User: The target is the L-amino acid N-acetyltransferase AaaT from Gammaproteobacteria: MRGDLEIYATRSEDIDDFYAALSSVVNEGRFLLMSEPPSLEQVRAFILANIENNSAQYVARIDGRLVGWADIVPSQRSTMTHGARLGMGIVCGHRRQGIGSALLSTALSHAWQTGLKRIELEVFADNEVAIHLYKTNGFNIEGTKRFARYSDEHYQDIVQMAQYRI

The starting design is a 65-residue minibinder: MKKLSISIYKDPENPNSLVLEIEYEDEDGKPRKSRVIMPVNSPPEMKIVLKDALEIAKKLLKLIE

Predicted starting complex, target first:
Amino acid sequence: MRGDLEIYATRSEDIDDFYAALSSVVNEGRFLLMSEPPSLEQVRAFILANIENNSAQYVARIDGRLVGWADIVPSQRSTMTHGARLGMGIVCGHRRQGIGSALLSTALSHAWQTGLKRIELEVFADNEVAIHLYKTNGFNIEGTKRFARYSDEHYQDIVQMAQYRI
Amino acid sequence: MKKLSISIYKDPENPNSLVLEIEYEDEDGKPRKSRVIMPVNSPPEMKIVLKDALEIAKKLLKLIE
Repeated sequence: MRGDLEIYATRSEDIDDFYAALSSVVNEGRFLLMSEPPSLEQVRAFILANIENNSAQYVARIDGRLVGWADIVPSQRSTMTHGARLGMGIVCGHRRQGIGSALLSTALSHAWQTGLKRIELEVFADNEVAIHLYKTNGFNIEGTKRFARYSDEHYQDIVQMAQYRI
Repeated sequence: MKKLSISIYKDPENPNSLVLEIEYEDEDGKPRKSRVIMPVNSPPEMKIVLKDALEIAKKLLKLIE
């Protein structure tokens, strides 16, 4: 690993850098379920709400450049607030360097302290690297949505994963 | 001689957070630092967060090897 790594809870000052990192990963079209990046205003509202609610959201920086994020956002449905959804990404050129595992572990440590009992995620079935990361961090496969996304004349299956502390 | 140190300490600017810090020399011999800032919501959570910090340290050490 080259460079100084810092992992910390996302601050309002990180919004523009987070937007750029999210947009770059979404625009690759390979890793995130979004087909296009949200607007900067949507990203700002998302981050500020998570700060206000003390939801787990973390960024990783290498020599000051934001290279990854993880957020664990509780459900807003009244009978499901014990559960949360994980979203995460690592920018191109920084993957497979253990940054994702450290970032995920940090976000999970925070999330469990807030009283969550269930954390879930969705991931493309062909994203073997991400599925392996999630399995090694305690997630189990709960099911597969067959032919769930159509893009570039191809269908993709989506795997549902979760872990629990009951 | 290569140096490697692992420190876990209370954040002097935020007493409700722990800092996990690893100092090492990279492959070019340059001093490097990794920092992870981890909240501790309450004193009973301290043991759990310390265990989490140790697991994160193990993950970060594999990147240096």

How does it sit on the target?

Reply: All structures and outcomes here are computed predictions, untested by experiment. The binder's third strand pairs with a target strand, with binder Lys33, Arg35 and Ile37 making backbone hydrogen bonds to target Leu5 and Ile7. Beside it, the binder's helix lays Asp52, Ile56 and Lys59 along a target helix bearing Ser101, Ser105, Thr106 and Ser109. Binder Leu63 meets target Met1 at one end, while binder Pro39, Asn41 and Glu45 gather around target Gln113 at the other.

User: What does methionine in place of the binder's Leu63 do?

Reply: The predicted effect is positive, making this mutant the best design so far. Near the end of the binder helix, leucine touches target Met1, Gln97 and Gly98. Methionine loses a backbone hydrogen bond but also reaches target Leu5 and Ile99, probably because a longer, flexible chain fits this nonpolar patch better.

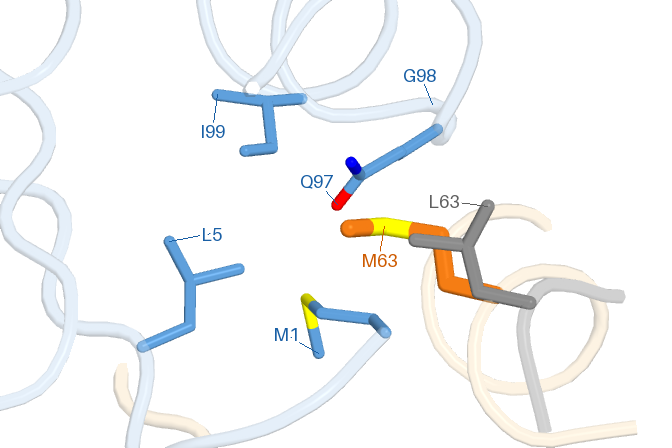
Methionine in place of Leu63 near target Met1, Leu5 and Ile99, with the old side chain gray, the new one orange and target residues blue. In every panel, a dashed line is a polar contact in that particular model; the description keeps to bonds found in a majority of the models.

User: And threonine in place of Val40, with asparagine in place of Asp52?

Reply: The modelled interaction gets much weaker than in the best design so far. Loop position 40 still only grazes target Gln113, and helix position 52 still hydrogen bonds to target Ser109. Binder Glu45 slips off Gln113, but the contacts hardly explain so large a drop.

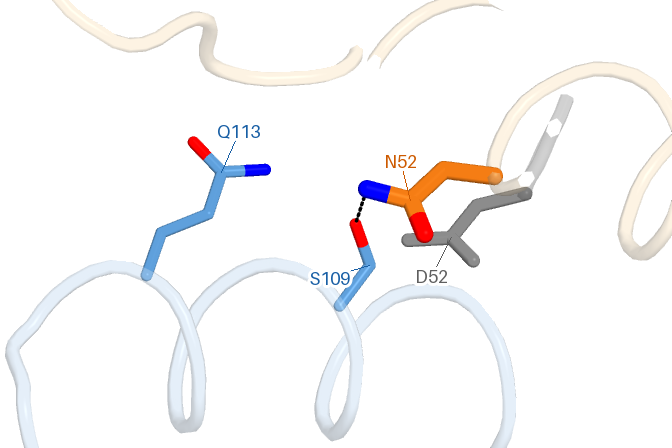
Asparagine in place of Asp52, with target Ser109 and Gln113.

User: What about lysine in place of Arg32, arginine in place of Lys33, glutamine in place of Glu45 and asparagine in place of Ile56?

Reply: Together they are predicted to be deleterious. Strand position 32 loses its salt bridge to target Asp63, and helix position 56 trades packing against target Ser105 and Thr106 for a hydrogen bond to Thr106. Position 33 keeps its backbone bonds. The losses may outweigh a new bond from Gln45 to the target's Gln113 backbone.

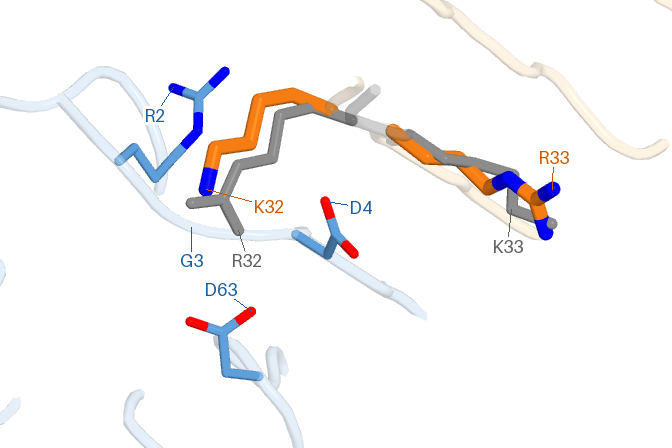
Lysine in place of Arg32 and arginine in place of Lys33, near target Gly3, Asp4 and Asp63.

User: How about glutamate in place of Ile37 and histidine in place of Val49?

Reply: The predicted effect is strongly negative. Glu37 keeps the strand pairing and gains a salt bridge to target Arg11, but sits near target Glu6, where like charges may repel. On the helix, His49 adds a hydrogen bond to target Gln113, while binder Glu45 loses its packing there. Either change could be responsible.

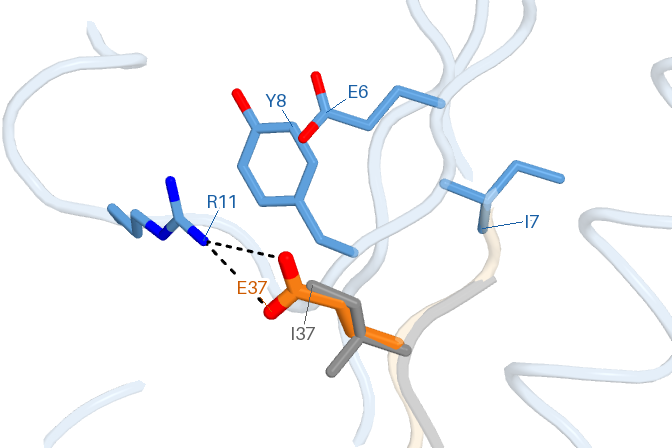
Glutamate in place of Ile37, among target Glu6, Ile7, Tyr8 and Arg11.

User: Suppose there is threonine in place of Tyr24, glutamine in place of both Arg32 and Ser34, and isoleucine in place of Arg35?

Reply: These strand changes are predicted to be highly deleterious. Removing the arginines removes salt bridges to target Asp63 and Glu6, a plausible cost even though backbone pairing survives. Position 34 still rests against target Leu5, and position 24 has little contact to lose.

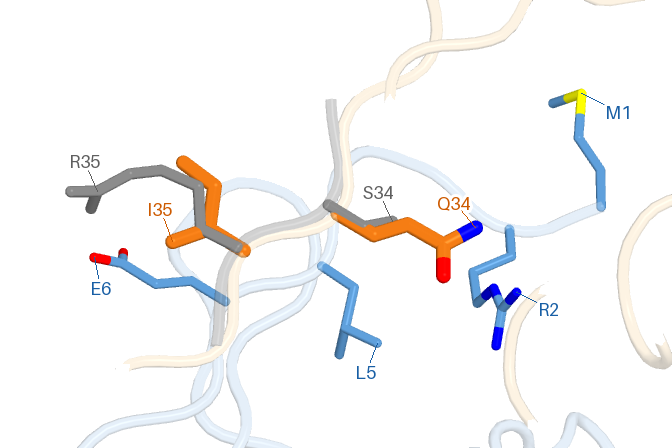
Isoleucine in place of Arg35 and glutamine in place of Ser34, near target Leu5 and Glu6.

User: What happens with alanine in place of Arg35, isoleucine in place of Met38, serine in place of Pro39 and lysine in place of Asn41?

Reply: The modelled interaction gets far weaker, and the binder cannot be placed reliably. New contacts are therefore unknown, though alanine cannot reproduce arginine's salt bridge to target Glu6, and serine may lose proline's fit against target His110.

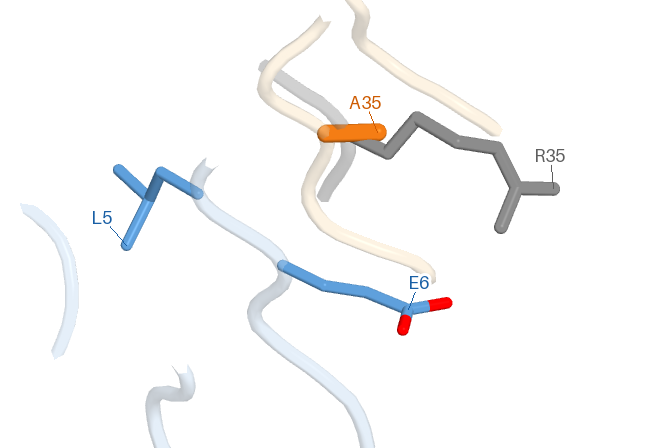
Alanine in place of Arg35, with the mutant laid onto the earlier design's pose beside target Leu5 and Glu6.

User: And just valine in place of Ile37?

Reply: This is predicted to be neutral, so isoleucine stays. Valine, also branched and well suited to strands, preserves both the backbone pairing with target Ile7 and the contact with target Tyr8.

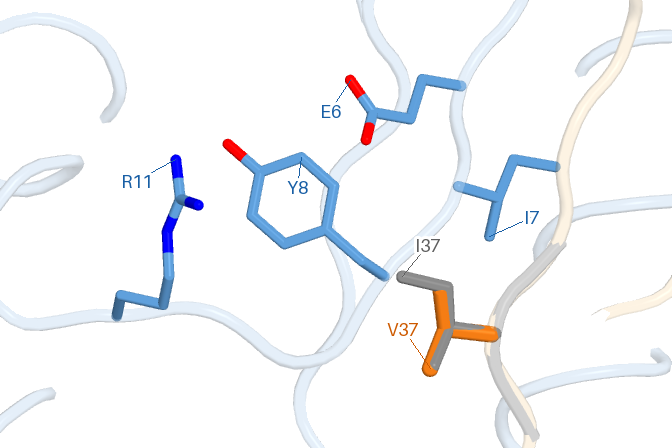
Valine in place of Ile37, beside target Ile7 and Tyr8.

User: What about glutamine in place of both Ser34 and Val40, threonine in place of Met38 and aspartate in place of Asn41?

Reply: This mutant has a large negative predicted effect. Gln34 gains a hydrogen bond to the target's Leu5 backbone, but loop residue 41 leaves target Gln113 for Asn54. Binder Pro39 and Glu45 also lose contacts with Gln113, suggesting that this end of the interface loosens. Positions 38 and 40 make little contact either way.

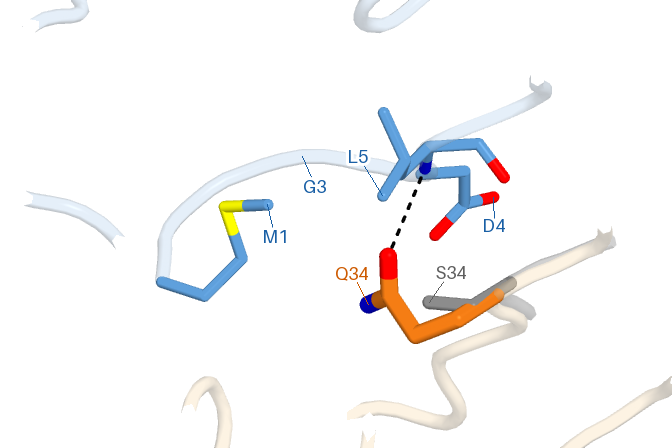
Glutamine in place of Ser34, near target Met1, Gly3, Asp4 and Leu5.

User: How does leucine in place of each of Ser34, Met38 and Asn41 fare, with threonine in place of Ile48?

Reply: The modelled interaction gets stronger, and all four changes join Met63 in the best design so far. On the strand, Leu34 reaches target Met1 as well as Leu5, and Leu38 settles against target Thr106, which methionine only brushes. In the loop, Leu41 keeps target Gln113 and adds Thr114. Position 48 makes no lasting contact. Better nonpolar packing is the likely reason, though no single change can be credited.

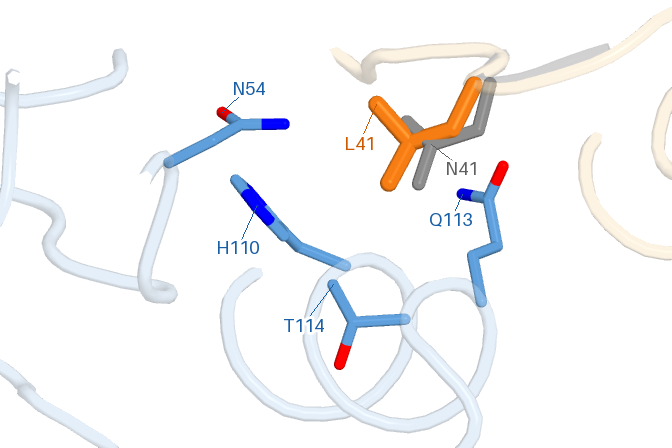
Leucine in place of Asn41, near target His110, Gln113 and Thr114.

User: What of isoleucine in place of Val36, histidine in place of Leu38, alanine in place of Glu45 and lysine in place of Asp52?

Reply: The combination is predicted to be very deleterious. Binder positions 36, 38 and 56 all stop packing against target Thr106, while residue 52 moves from target Ser109 to Ser105 and a hydrogen bond with Thr106. Ala45 scarcely reaches target Gln113. Disturbed packing along the target helix probably contributes.

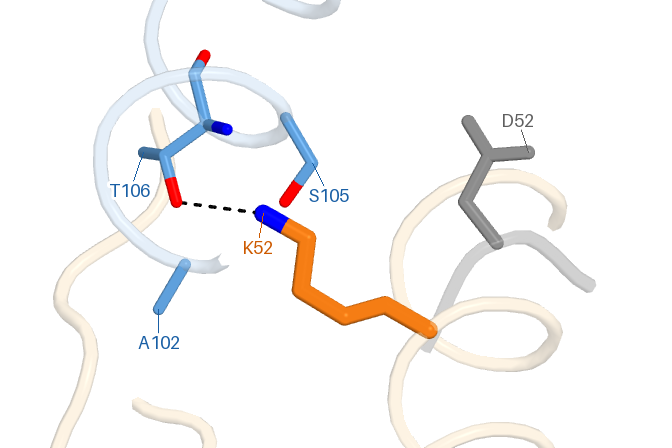
Lysine in place of Asp52, with the old binder laid onto the new pose near target Ala102, Ser105 and Thr106.

User: And glutamate in place of Lys51?

Reply: The predicted effect is neutral, and lysine is retained. Neither side chain at this helix position holds a target contact, which may be why reversing the charge matters little.

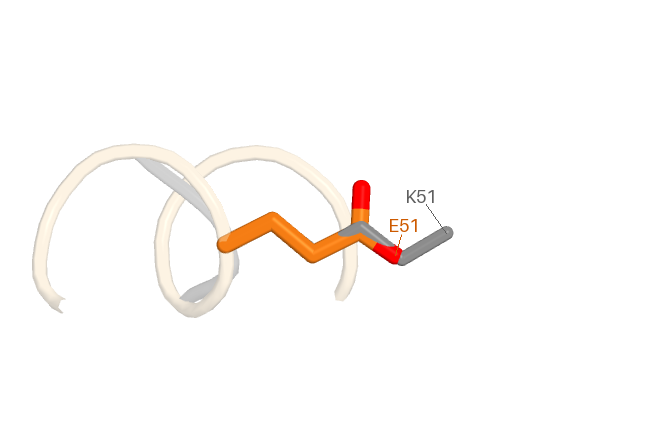
Glutamate in place of Lys51, with no target residue close enough to draw.

User: What about proline in place of the binder's Met1 and histidine in place of Glu45?

Reply: The pair is predicted to be beneficial, and both enter the best design so far. His45 lies against target Gln113 as glutamate does, and the binder's first residue has no stable contact in either form. The contacts do not explain the gain.

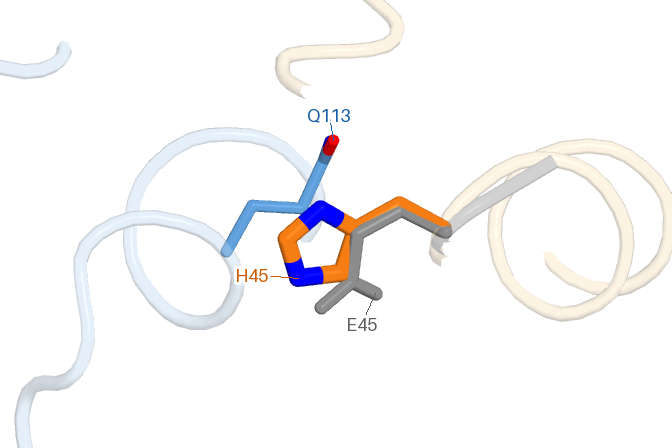
Histidine in place of Glu45, beside target Gln113.

User: How about valine in place of Leu50 and glutamine in place of Glu65?

Reply: The modelled interaction stays about the same, so neither is kept. These positions, in the helix and at the chain's end, engage the target neither before nor after.

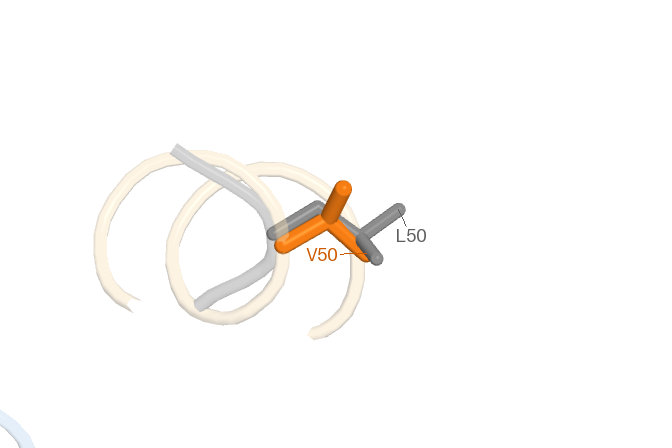
Valine in place of Leu50, with no target residue within drawing range.

User: What follows from aspartate in place of Glu27, methionine in place of Leu34, proline in place of Asp52 and isoleucine in place of Met63?

Reply: The predicted effect is sharply negative. Ile63 keeps target Gly98 but loses Met1, Leu5 and Ile99, and Met34 also loses target Met1. Pro52 gives up the hydrogen bond to target Ser109 and may distort the binder helix. Loop position 27 loses only a glancing contact.

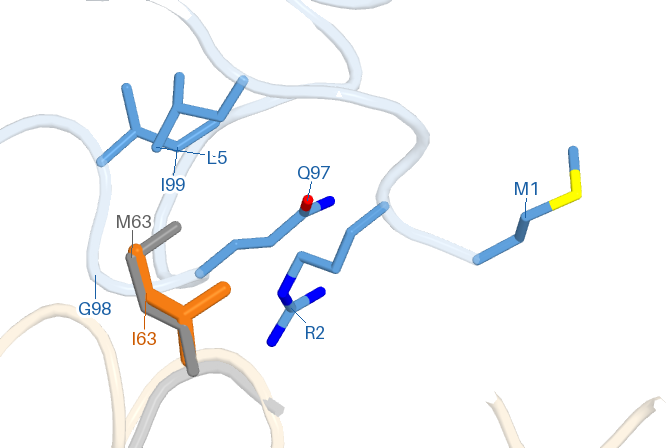
Isoleucine in place of Met63, near target Met1, Leu5, Gly98 and Ile99.

User: And alanine in place of Ile6?

Reply: That change is predicted to be neutral and is not carried forward. It lies in the binder's first strand, where neither residue makes a persistent target contact.

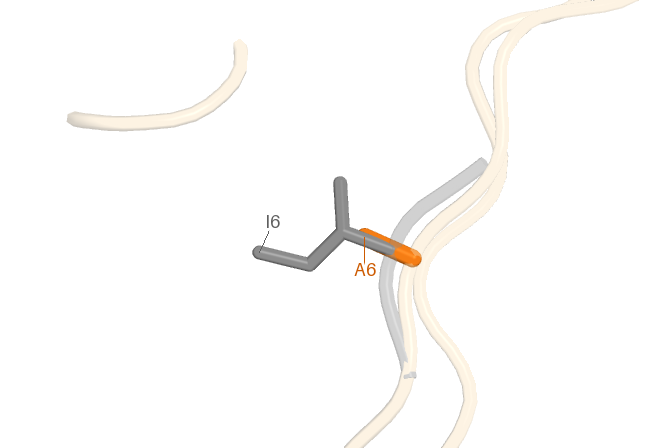
Alanine in place of Ile6, with no target residue near enough to show.

User: What about asparagine in place of Pro31 and isoleucine in place of Lys59?

Reply: The modelled interaction is essentially unchanged, so the best design so far stands. Position 31 still just skims target Asp4. Ile59 gives up lysine's hydrogen bonds to target Ser101, Ser105 and Asn137, but keeps touching Ser101 and adds Ala102, which may compensate.

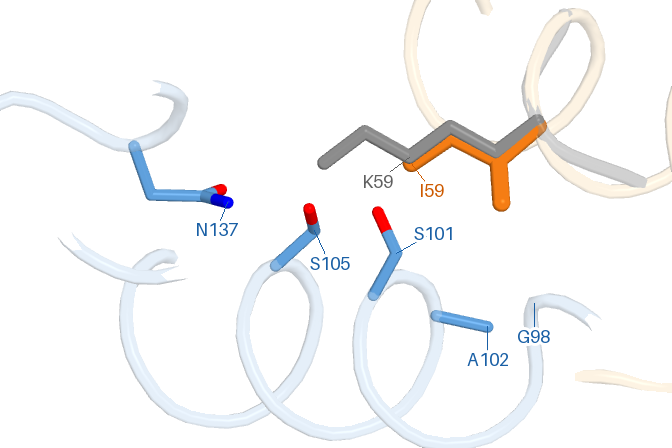
Isoleucine in place of Lys59, near target Ser101, Ala102, Ser105 and Asn137.

User: What does tyrosine in place of Leu38 do?

Reply: It is predicted to be strongly deleterious. Leucine sits against target Thr106, whereas tyrosine contacts and hydrogen bonds to target Ser109 instead. The ring is probably too bulky for leucine's spot, and the new bond appears to be a poor trade.

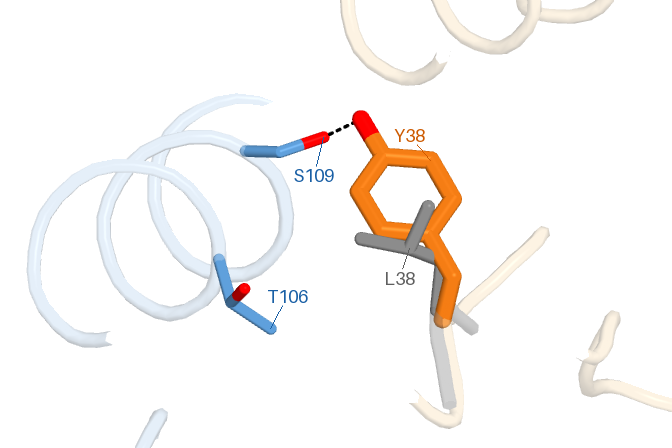
Tyrosine in place of Leu38, with target Thr106 and Ser109.

User: Which design is best overall, and what does this target want?

Reply: The best carries Pro1, Leu34, Leu38, Leu41, His45, Thr48 and Met63, and its modelled interaction is much stronger than the starting design's: PKKLSISIYKDPENPNSLVLEIEYEDEDGKPRKLRVILPVLSPPHMKTVLKDALEIAKKLLKMIE

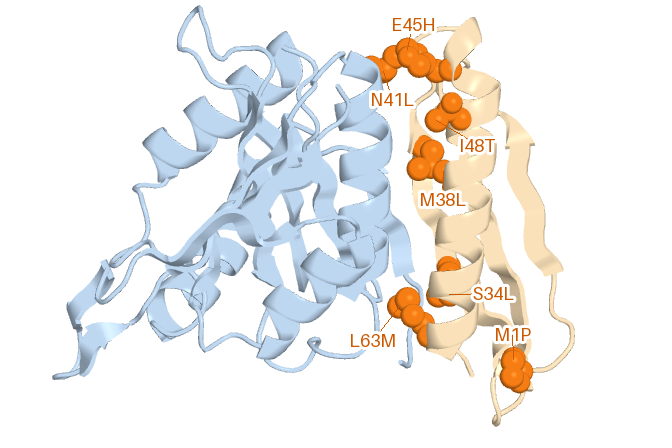
The final complex, with the target pale blue, the binder pale orange and side chains that differ from the start as orange spheres.

The predictions favor a binder strand paired with target Leu5 and Ile7, with arginine at 35 facing target Glu6 and isoleucine or valine at 37 against target Tyr8. Around it they favor nonpolar packing: methionine at 63 and leucine at 34 by target Met1 and Leu5, and leucine at 38, alongside Val36 and Ile56, on target Thr106. Binder Pro39, Leu41 and His45 surround target Gln113, Asp52 bonds to target Ser109, and position 59 appears to accept lysine or isoleucine.

The preferences at 38 and 63 are clearest, since single changes support them. The predictions argue against tyrosine at 38 and, less certainly because these changes come in groups, against replacing Arg35 or Asp52, putting negative charge at 37, or making 56 polar. Extra hydrogen bonds alone are no sign of a better design here.